Student: How does a nanobody grip a helical surface where greasy side chains lie among acids, bases and small polar groups? It has to cover the nonpolar parts without stranding a charge. The target here is a TetR/AcrR family transcriptional regulator from Oceanospirillaceae.

Target sequence: MARPAEFDRKEVLDKAMKVFWRTGYTATSVTDLVNATDLKPGSIYGAFNSKRGLFLEVIDAYANNSLTRIQHCMEQRDSAIESIHLFFSRMTEEISCDTIGKGCLMINTLLELATEDDEVRERVTQYLNQIEHHLYLTLEKGRLNGELQPDTDTESLAKMLMTGIWGLRVLSTTRPDPSVYPGVVSHLLSAIPAIH

Starting nanobody: EVQLVESGGGLVKPGGSLRLSCAASGFIFRLYNMAWFRQAPGKEREFVSAITYDGSTKYADSVKGRFTISRDNAKNSLYLQMNSLRAEDTAVYYCARLLFGTVTVTVDQVDYWGQGTLVTVSS

Predicted complex (target, then binder):
């Protein structure tokens, strides 16, 4: 008959995400999470089992939002090339406004935990592979519909673009003047072998 | 929220001049390539002129030598000086923010549009 704690799970995850994004997993205490979410420690353990359980749900929420955004970008334009340009434009706008240099929560998590936590590494890796796969499918659509050279290695190109995304996200943590981004992004996108 | 607000349109005689302005807000203006497009009654929206974040310019052949695009990053503003106006320049003129990676400036490369300002060239 007794139920687990009831609260707005999305709102709790959003609040916890801000703490983990700023401070990292290891340095975030249960007290920090209590203060940010206004949940008692017992409610956190009842709903999420542990700090780690809450963190994994936060990672899932962040990653699913990222996957929804790339899927949305790939659906907005008929052109494969324009879809990829739209995605990078949205990402560049986001990182240009990241004045505190939060970076990407998934990449930050790999850098913090990948050598210590196989489940976290594997979970984040699966999400990043899904993002790369969206890039690959869009490039392959462009190759098959004549936007790209017919012999384009779309798998390798997707990995190159994904590496560019990682690099841009890490660069943003150095808090550069955002005027650096337009040129870097233009060079990355120019590697796509478009037929004009 | 990205906003692009055009002004400076109006009625002008052939051979006359107008200066269009576009006030930008909601984004870091100096980072973006910007453009002017126009749409005459019953026609599709067409490219007029573009300016990159670092100041390089492009013009449609039909306006080259008569129109000058410029930007003022301190005022978050884009401009189009239109000289030697002709009846065929009659259109609604739109300010546009472009996607990164644009090689050829077409309507499909536009990220955000302004509301437009009407230019009528008539005796």

Tutor: All the structures and binding changes we discuss are computed predictions, not measurements. Numbering runs sequentially along each chain and follows no antibody scheme. Each round makes one or more swaps in the parent, meaning the best design so far.

Student: Round one is Phe100→Leu in the binder's CDR3. The phenylalanine rests against target Ser89, Thr92, Pro182 and Val185, and its backbone hydrogen-bonds to His85 and Ser89. Good idea or bad idea for binding?

Tutor: Bad idea; predicted binding drops. The variant can't be placed reliably on the target, so its contacts are unknown. Leucine is still hydrophobic, but it probably covers less of this broad patch than a flat ring does. Phe100 stays.

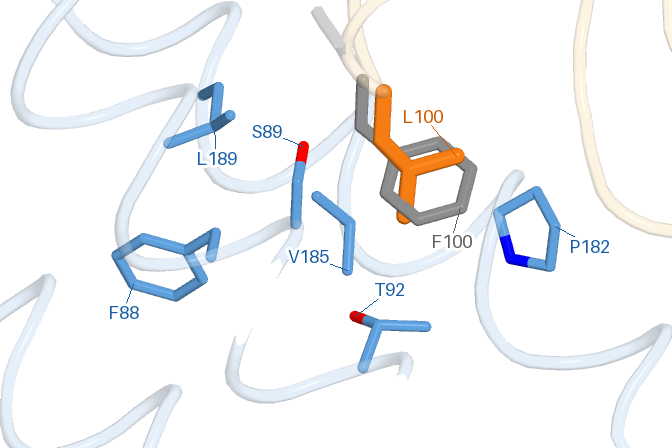
Phe100→Leu near target Ser89, Thr92, Pro182 and Val185, with the old side chain gray, the new one orange and target residues blue. Dashes in these pictures mark polar contacts in a single prediction; the text follows the consensus of the predictions, so the two can differ.

Student: Round two pairs Leu99→Lys with Asp108→Ser, both in CDR3. Leu99 touches target Leu86. Asp108 lies against the similarly charged target Glu82 and makes a backbone hydrogen bond to Arg77. Does the pair make the modelled association less stable?

Tutor: Yes, much less stable in the prediction, so neither is kept. No trustworthy arrangement emerges, and this round alone can't divide the blame.

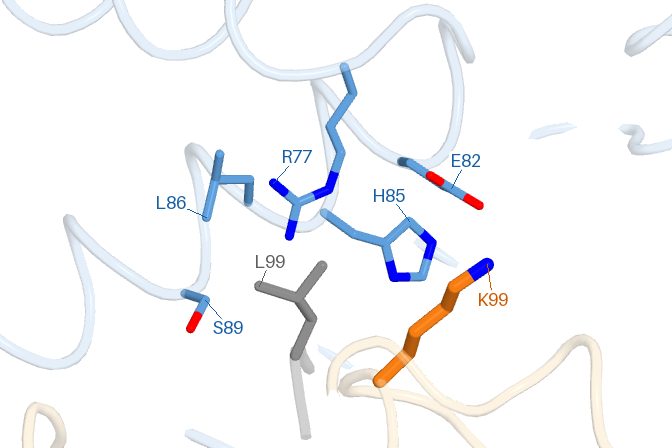
Leu99→Lys beside target Arg77, Glu82, His85, Leu86 and Ser89.

Student: Round three is Leu99→Lys alone, at that same contact with target Leu86. Does it reduce the expected affinity?

Tutor: Yes, predicted affinity falls sharply. The lysine is enough to do the damage, which leaves the serine's effect unknown. I have no dependable contacts for it, but a charge pressed against a leucine would likely give up water and get little in return.

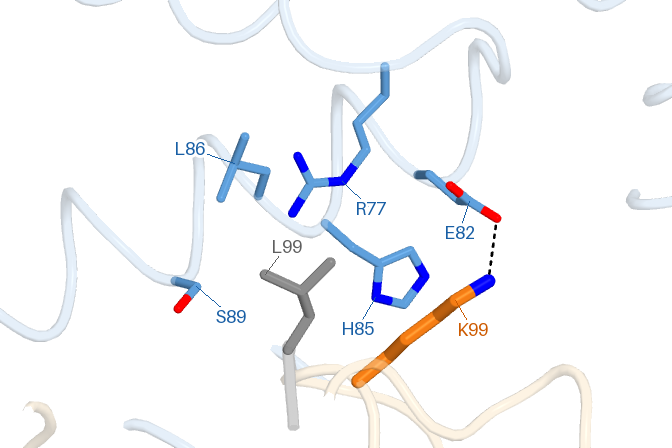
Leu99→Lys as a single swap, with target Glu82, His85 and Leu86 nearby.

Student: Round four is Asp111→Ala in CDR3. The aspartate forms a salt bridge with target Arg90, though it also sits near the negative Glu93. Good idea or bad?

Tutor: Bad; computed binding drops steeply, and the binder's placement is uncertain. Alanine removes both the charge and all side-chain hydrogen bonding. The position may need a polar group, but this doesn't show that it needs the salt bridge itself.

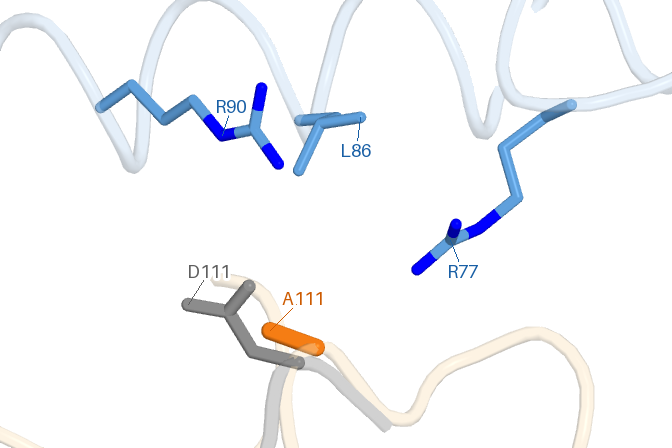
Asp111→Ala with target Arg77, Leu86 and Arg90.

Student: Round five moves to CDR1 with Arg30→Thr. The arginine makes a salt bridge to target Asp177. Is the modelled complex less stable?

Tutor: Yes, it is predicted to be far less stable. The new geometry is unresolved, but threonine is short and neutral, so losing the charge pair is a plausible cause.

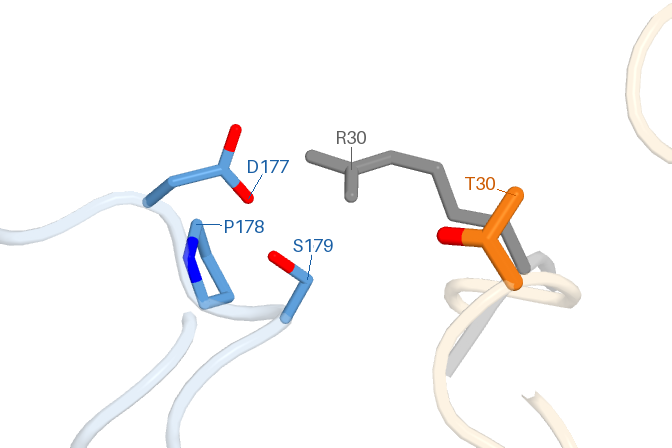
Arg30→Thr beside target Asp177, Pro178 and Ser179.

Student: Round six combines Arg30→Asn and Phe100→His. That changes both the partner of target Asp177 and the ring lying over Pro182 and Val185. Does expected affinity go down?

Tutor: Yes, predicted affinity goes down a long way, with no credible binding mode. Asparagine can't supply a positive charge, and histidine is smaller and more polar than phenylalanine. Either could matter, and other swaps at both positions also lose ground.

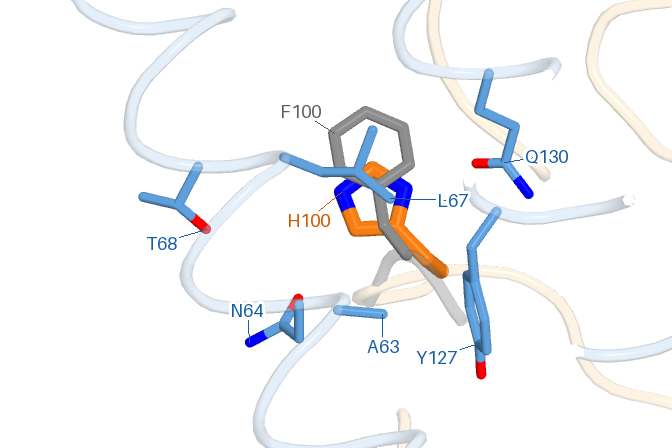
Phe100→His, with the old binder overlaid on the new pose, near target Asn64, Leu67, Tyr127 and Gln130.

Student: Round seven is Leu31→Trp in CDR1. The leucine nestles against target Pro178, Ser179 and Pro182. Good or bad for binding?

Tutor: Bad; modelled binding weakens. I can't say where the tryptophan settles. Prolines make a rigid surface, which may leave little room to accommodate such a large ring system.

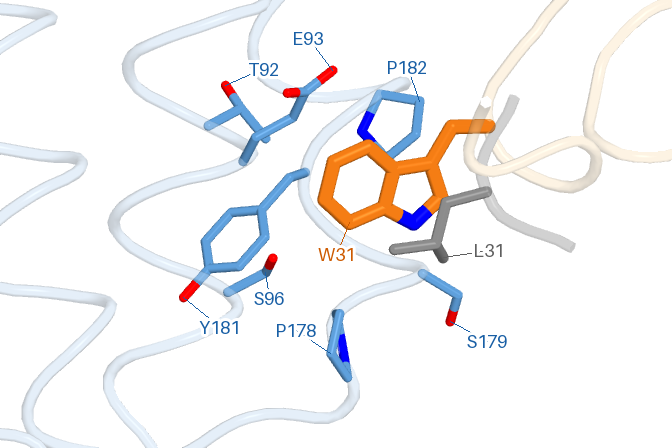
Leu31→Trp among target Ser96, Pro178, Ser179, Tyr181 and Pro182.

Student: Round eight puts Leu31→Tyr at that proline patch and adds Gly101→Tyr in CDR3. The glycine only grazes target His85, Ser186 and Leu189. Do they destabilize the predicted association?

Tutor: Yes, the computed association is much less stable, and its geometry is doubtful. Both swaps add bulk, and replacing glycine also restricts the backbone. Crowding or a changed loop shape could be responsible, but I can't single out either swap.

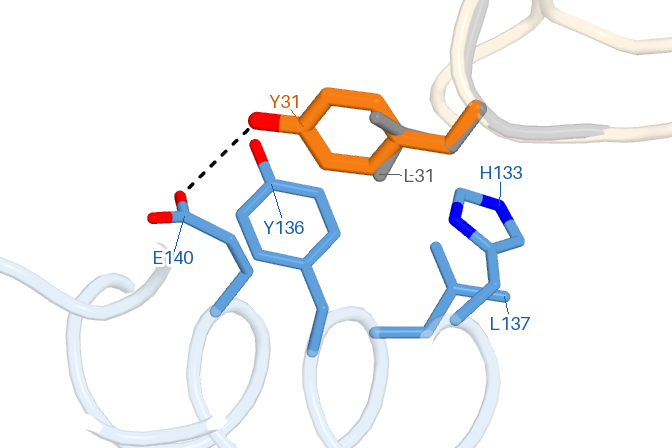
Leu31→Tyr, with the old binder superimposed on the new pose, near target His133, Tyr136, Leu137 and Glu140.

Student: Round nine is Ile28→Phe in CDR1, where the isoleucine leans on target Ser96. Does it reduce modelled affinity?

Tutor: Yes, the predicted loss is large. There are no reliable new contacts to explain it. Since both residues are hydrophobic, I suspect size or shape.

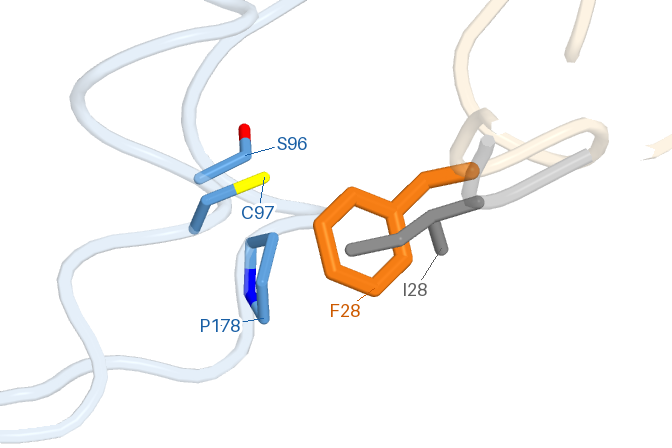
Ile28→Phe with target Ser96, Cys97 and Pro178.

Student: Round ten is Leu31→Ala with Phe100→Ala. Both old side chains touch target Pro182, with the leucine also reaching Pro178 and the phenylalanine Val185. Good idea or bad?

Tutor: Bad; expected binding falls heavily, and no convincing complex forms in the prediction. Trimming both to methyl groups probably removes much of the nonpolar contact, though each swap's share is unknown.

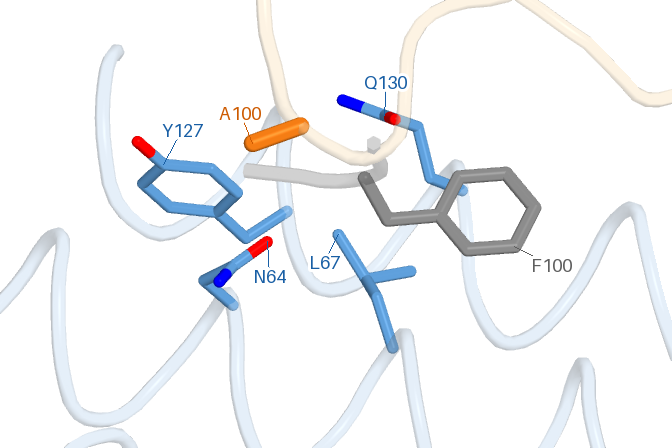
Phe100→Ala, with the old binder laid over the new pose, near target Asn64, Leu67, Tyr127 and Gln130.

Student: Round eleven has Leu31→Thr at the target's prolines, plus Gly101→Tyr where the glycine skims His85, Ser186 and Leu189. Does the modelled association become less stable?

Tutor: Yes, far less stable by prediction, with no placement I would trust. Both variants carrying Tyr101 fare badly, which makes it a suspect. Each also changes position 31, however, and threonine's hydroxyl may be a poor match for proline rings.

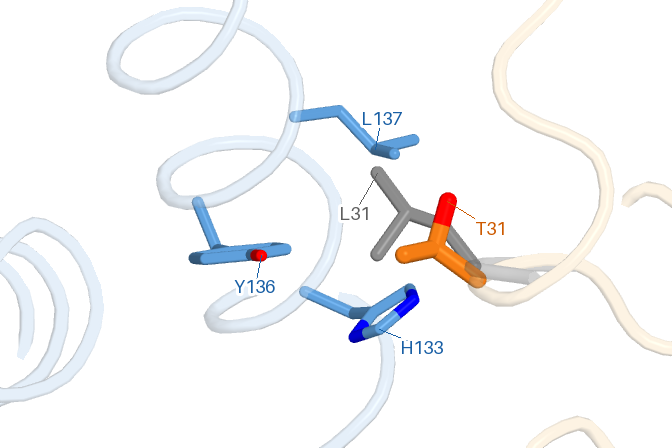
Leu31→Thr, with the old binder overlaid on the new pose, near target His133, Tyr136 and Leu137.

Student: Round twelve joins Tyr53→Lys in CDR2 with Gly101→Ala. The tyrosine lies against target Pro182, while the glycine has only those glancing contacts. Is expected affinity reduced?

Tutor: Yes, predicted affinity is lower, and the new contacts are uncertain. Aromatic rings often sit well on proline, and lysine would lose that fit. The added methyl at 101 could also contribute.

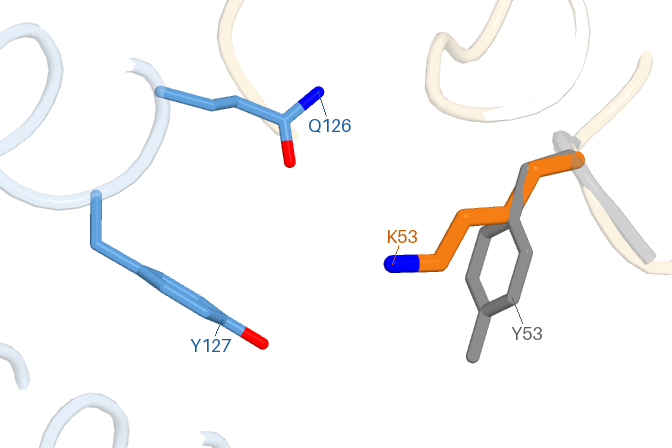
Tyr53→Lys, with the old binder superimposed on the new pose, near target Gln126 and Tyr127.

Student: Round thirteen is Tyr32→Lys in CDR1. The tyrosine just brushes target Glu93. Good idea or bad idea?

Tutor: Bad idea; computed binding drops greatly, so the starting design remains the parent. Lysine near glutamate sounds attractive, but there is no dependable structure to show them pairing, and the faint old contact doesn't explain the loss. Perhaps the tyrosine supports the binder's own loops.

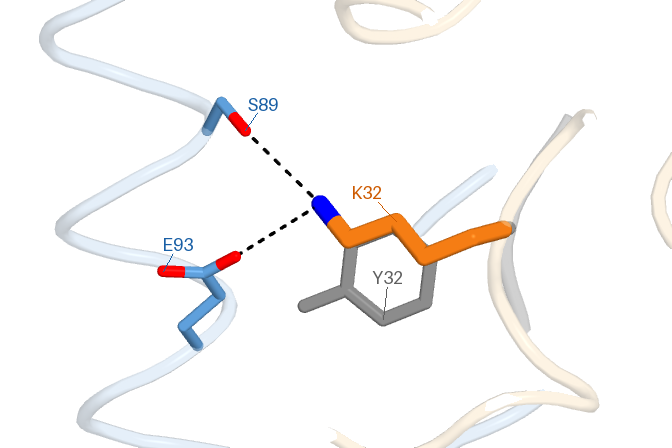
Tyr32→Lys with target Ser89 and Glu93.

Student: Round fourteen is Leu31→Ile, again where the leucine meets target Pro178, Ser179 and Pro182. Does it make the modelled association less stable?

Tutor: No, the predicted association becomes far more stable, and this variant is the new parent. Ile31 touches the same residues, and binder Ile28 now reaches target Pro178 too. Isoleucine matches leucine in size but branches nearer the backbone, which may seat CDR1 more snugly against the prolines.

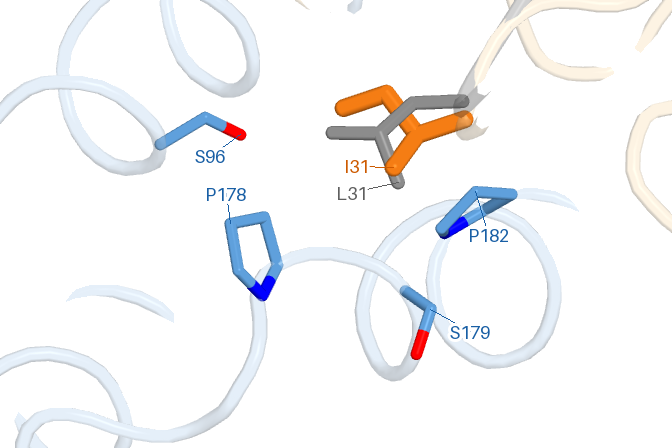
Leu31→Ile with target Ser96, Pro178, Ser179 and Pro182.

Student: Round fifteen adds Asp108→Gly and Asp111→Asn to that parent. Asp108 lies against target Glu82 with its backbone bonded to Arg77, and Asp111 makes the salt bridge to Arg90. Do they reduce expected affinity?

Tutor: No, they raise predicted affinity, and both are carried forward. Gly108 keeps the backbone bond to Arg77 and no longer meets Glu82. Asn111 gives up the salt bridge and only lightly touches target Arg77 and Leu86. Target His85 gains a contact with binder Leu99 and a hydrogen bond from Gln109, while binder Arg97 no longer sits close to the positive target Arg90.

Relief of like-charge repulsion may explain the gain, though neither swap can take the credit alone. The bridge is evidently dispensable here. Asparagine may preserve polar character that alanine lacks, or Gly108 may offset its cost.

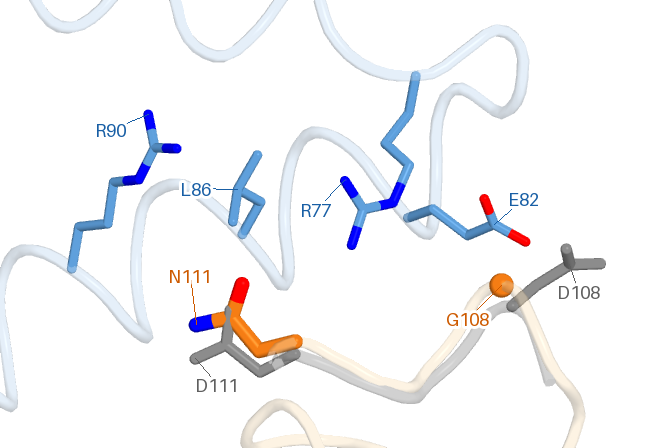
Asp108→Gly and Asp111→Asn with target Arg77, Glu82, Leu86 and Arg90.

Student: Which design comes out best overall?

Tutor: The one carrying Leu31→Ile, Asp108→Gly and Asp111→Asn. Its predicted binding is far better than the starting design's, and its interface is modelled with confidence.

Final nanobody: EVQLVESGGGLVKPGGSLRLSCAASGFIFRIYNMAWFRQAPGKEREFVSAITYDGSTKYADSVKGRFTISRDNAKNSLYLQMNSLRAEDTAVYYCARLLFGTVTVTVGQVNYWGQGTLVTVSS

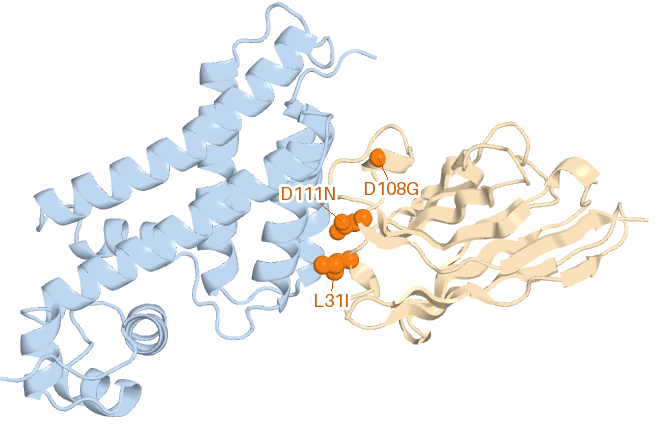
The whole final complex, with the target pale blue, the binder pale orange and the swaps at binder positions 31, 108 and 111 as orange spheres.

Student: So what does this target want from a binder?

Tutor: The predictions favor closely fitted hydrophobic side chains. In CDR1, that means Ile28 against target Ser96 and Pro178, and Ile31 across Pro178, Ser179 and Pro182. The binder's aromatic Tyr53 and Phe100 also meet Pro182, with Phe100 extending to Ser89, Thr92 and Val185, while Leu99 covers target His85 and Leu86.

Around that core, the favored design pairs binder Arg30 with target Asp177 and binder Arg97 with Glu93, although no swap tests the latter. Binder Gln109 hydrogen-bonds to target His85, and the backbones at 108 and 110 hold target Arg77. Glycine at 108 together with asparagine at 111 is preferred to the two acids.

The predictions argue against lysine at binder positions 32 or 99, bulky rings at 28 or 31, a smaller side chain at 100, loss of the arginine at 30, and alanine at 111. At position 31, even a change in branching has a large predicted effect, so shape deserves as much attention as hydrophobicity.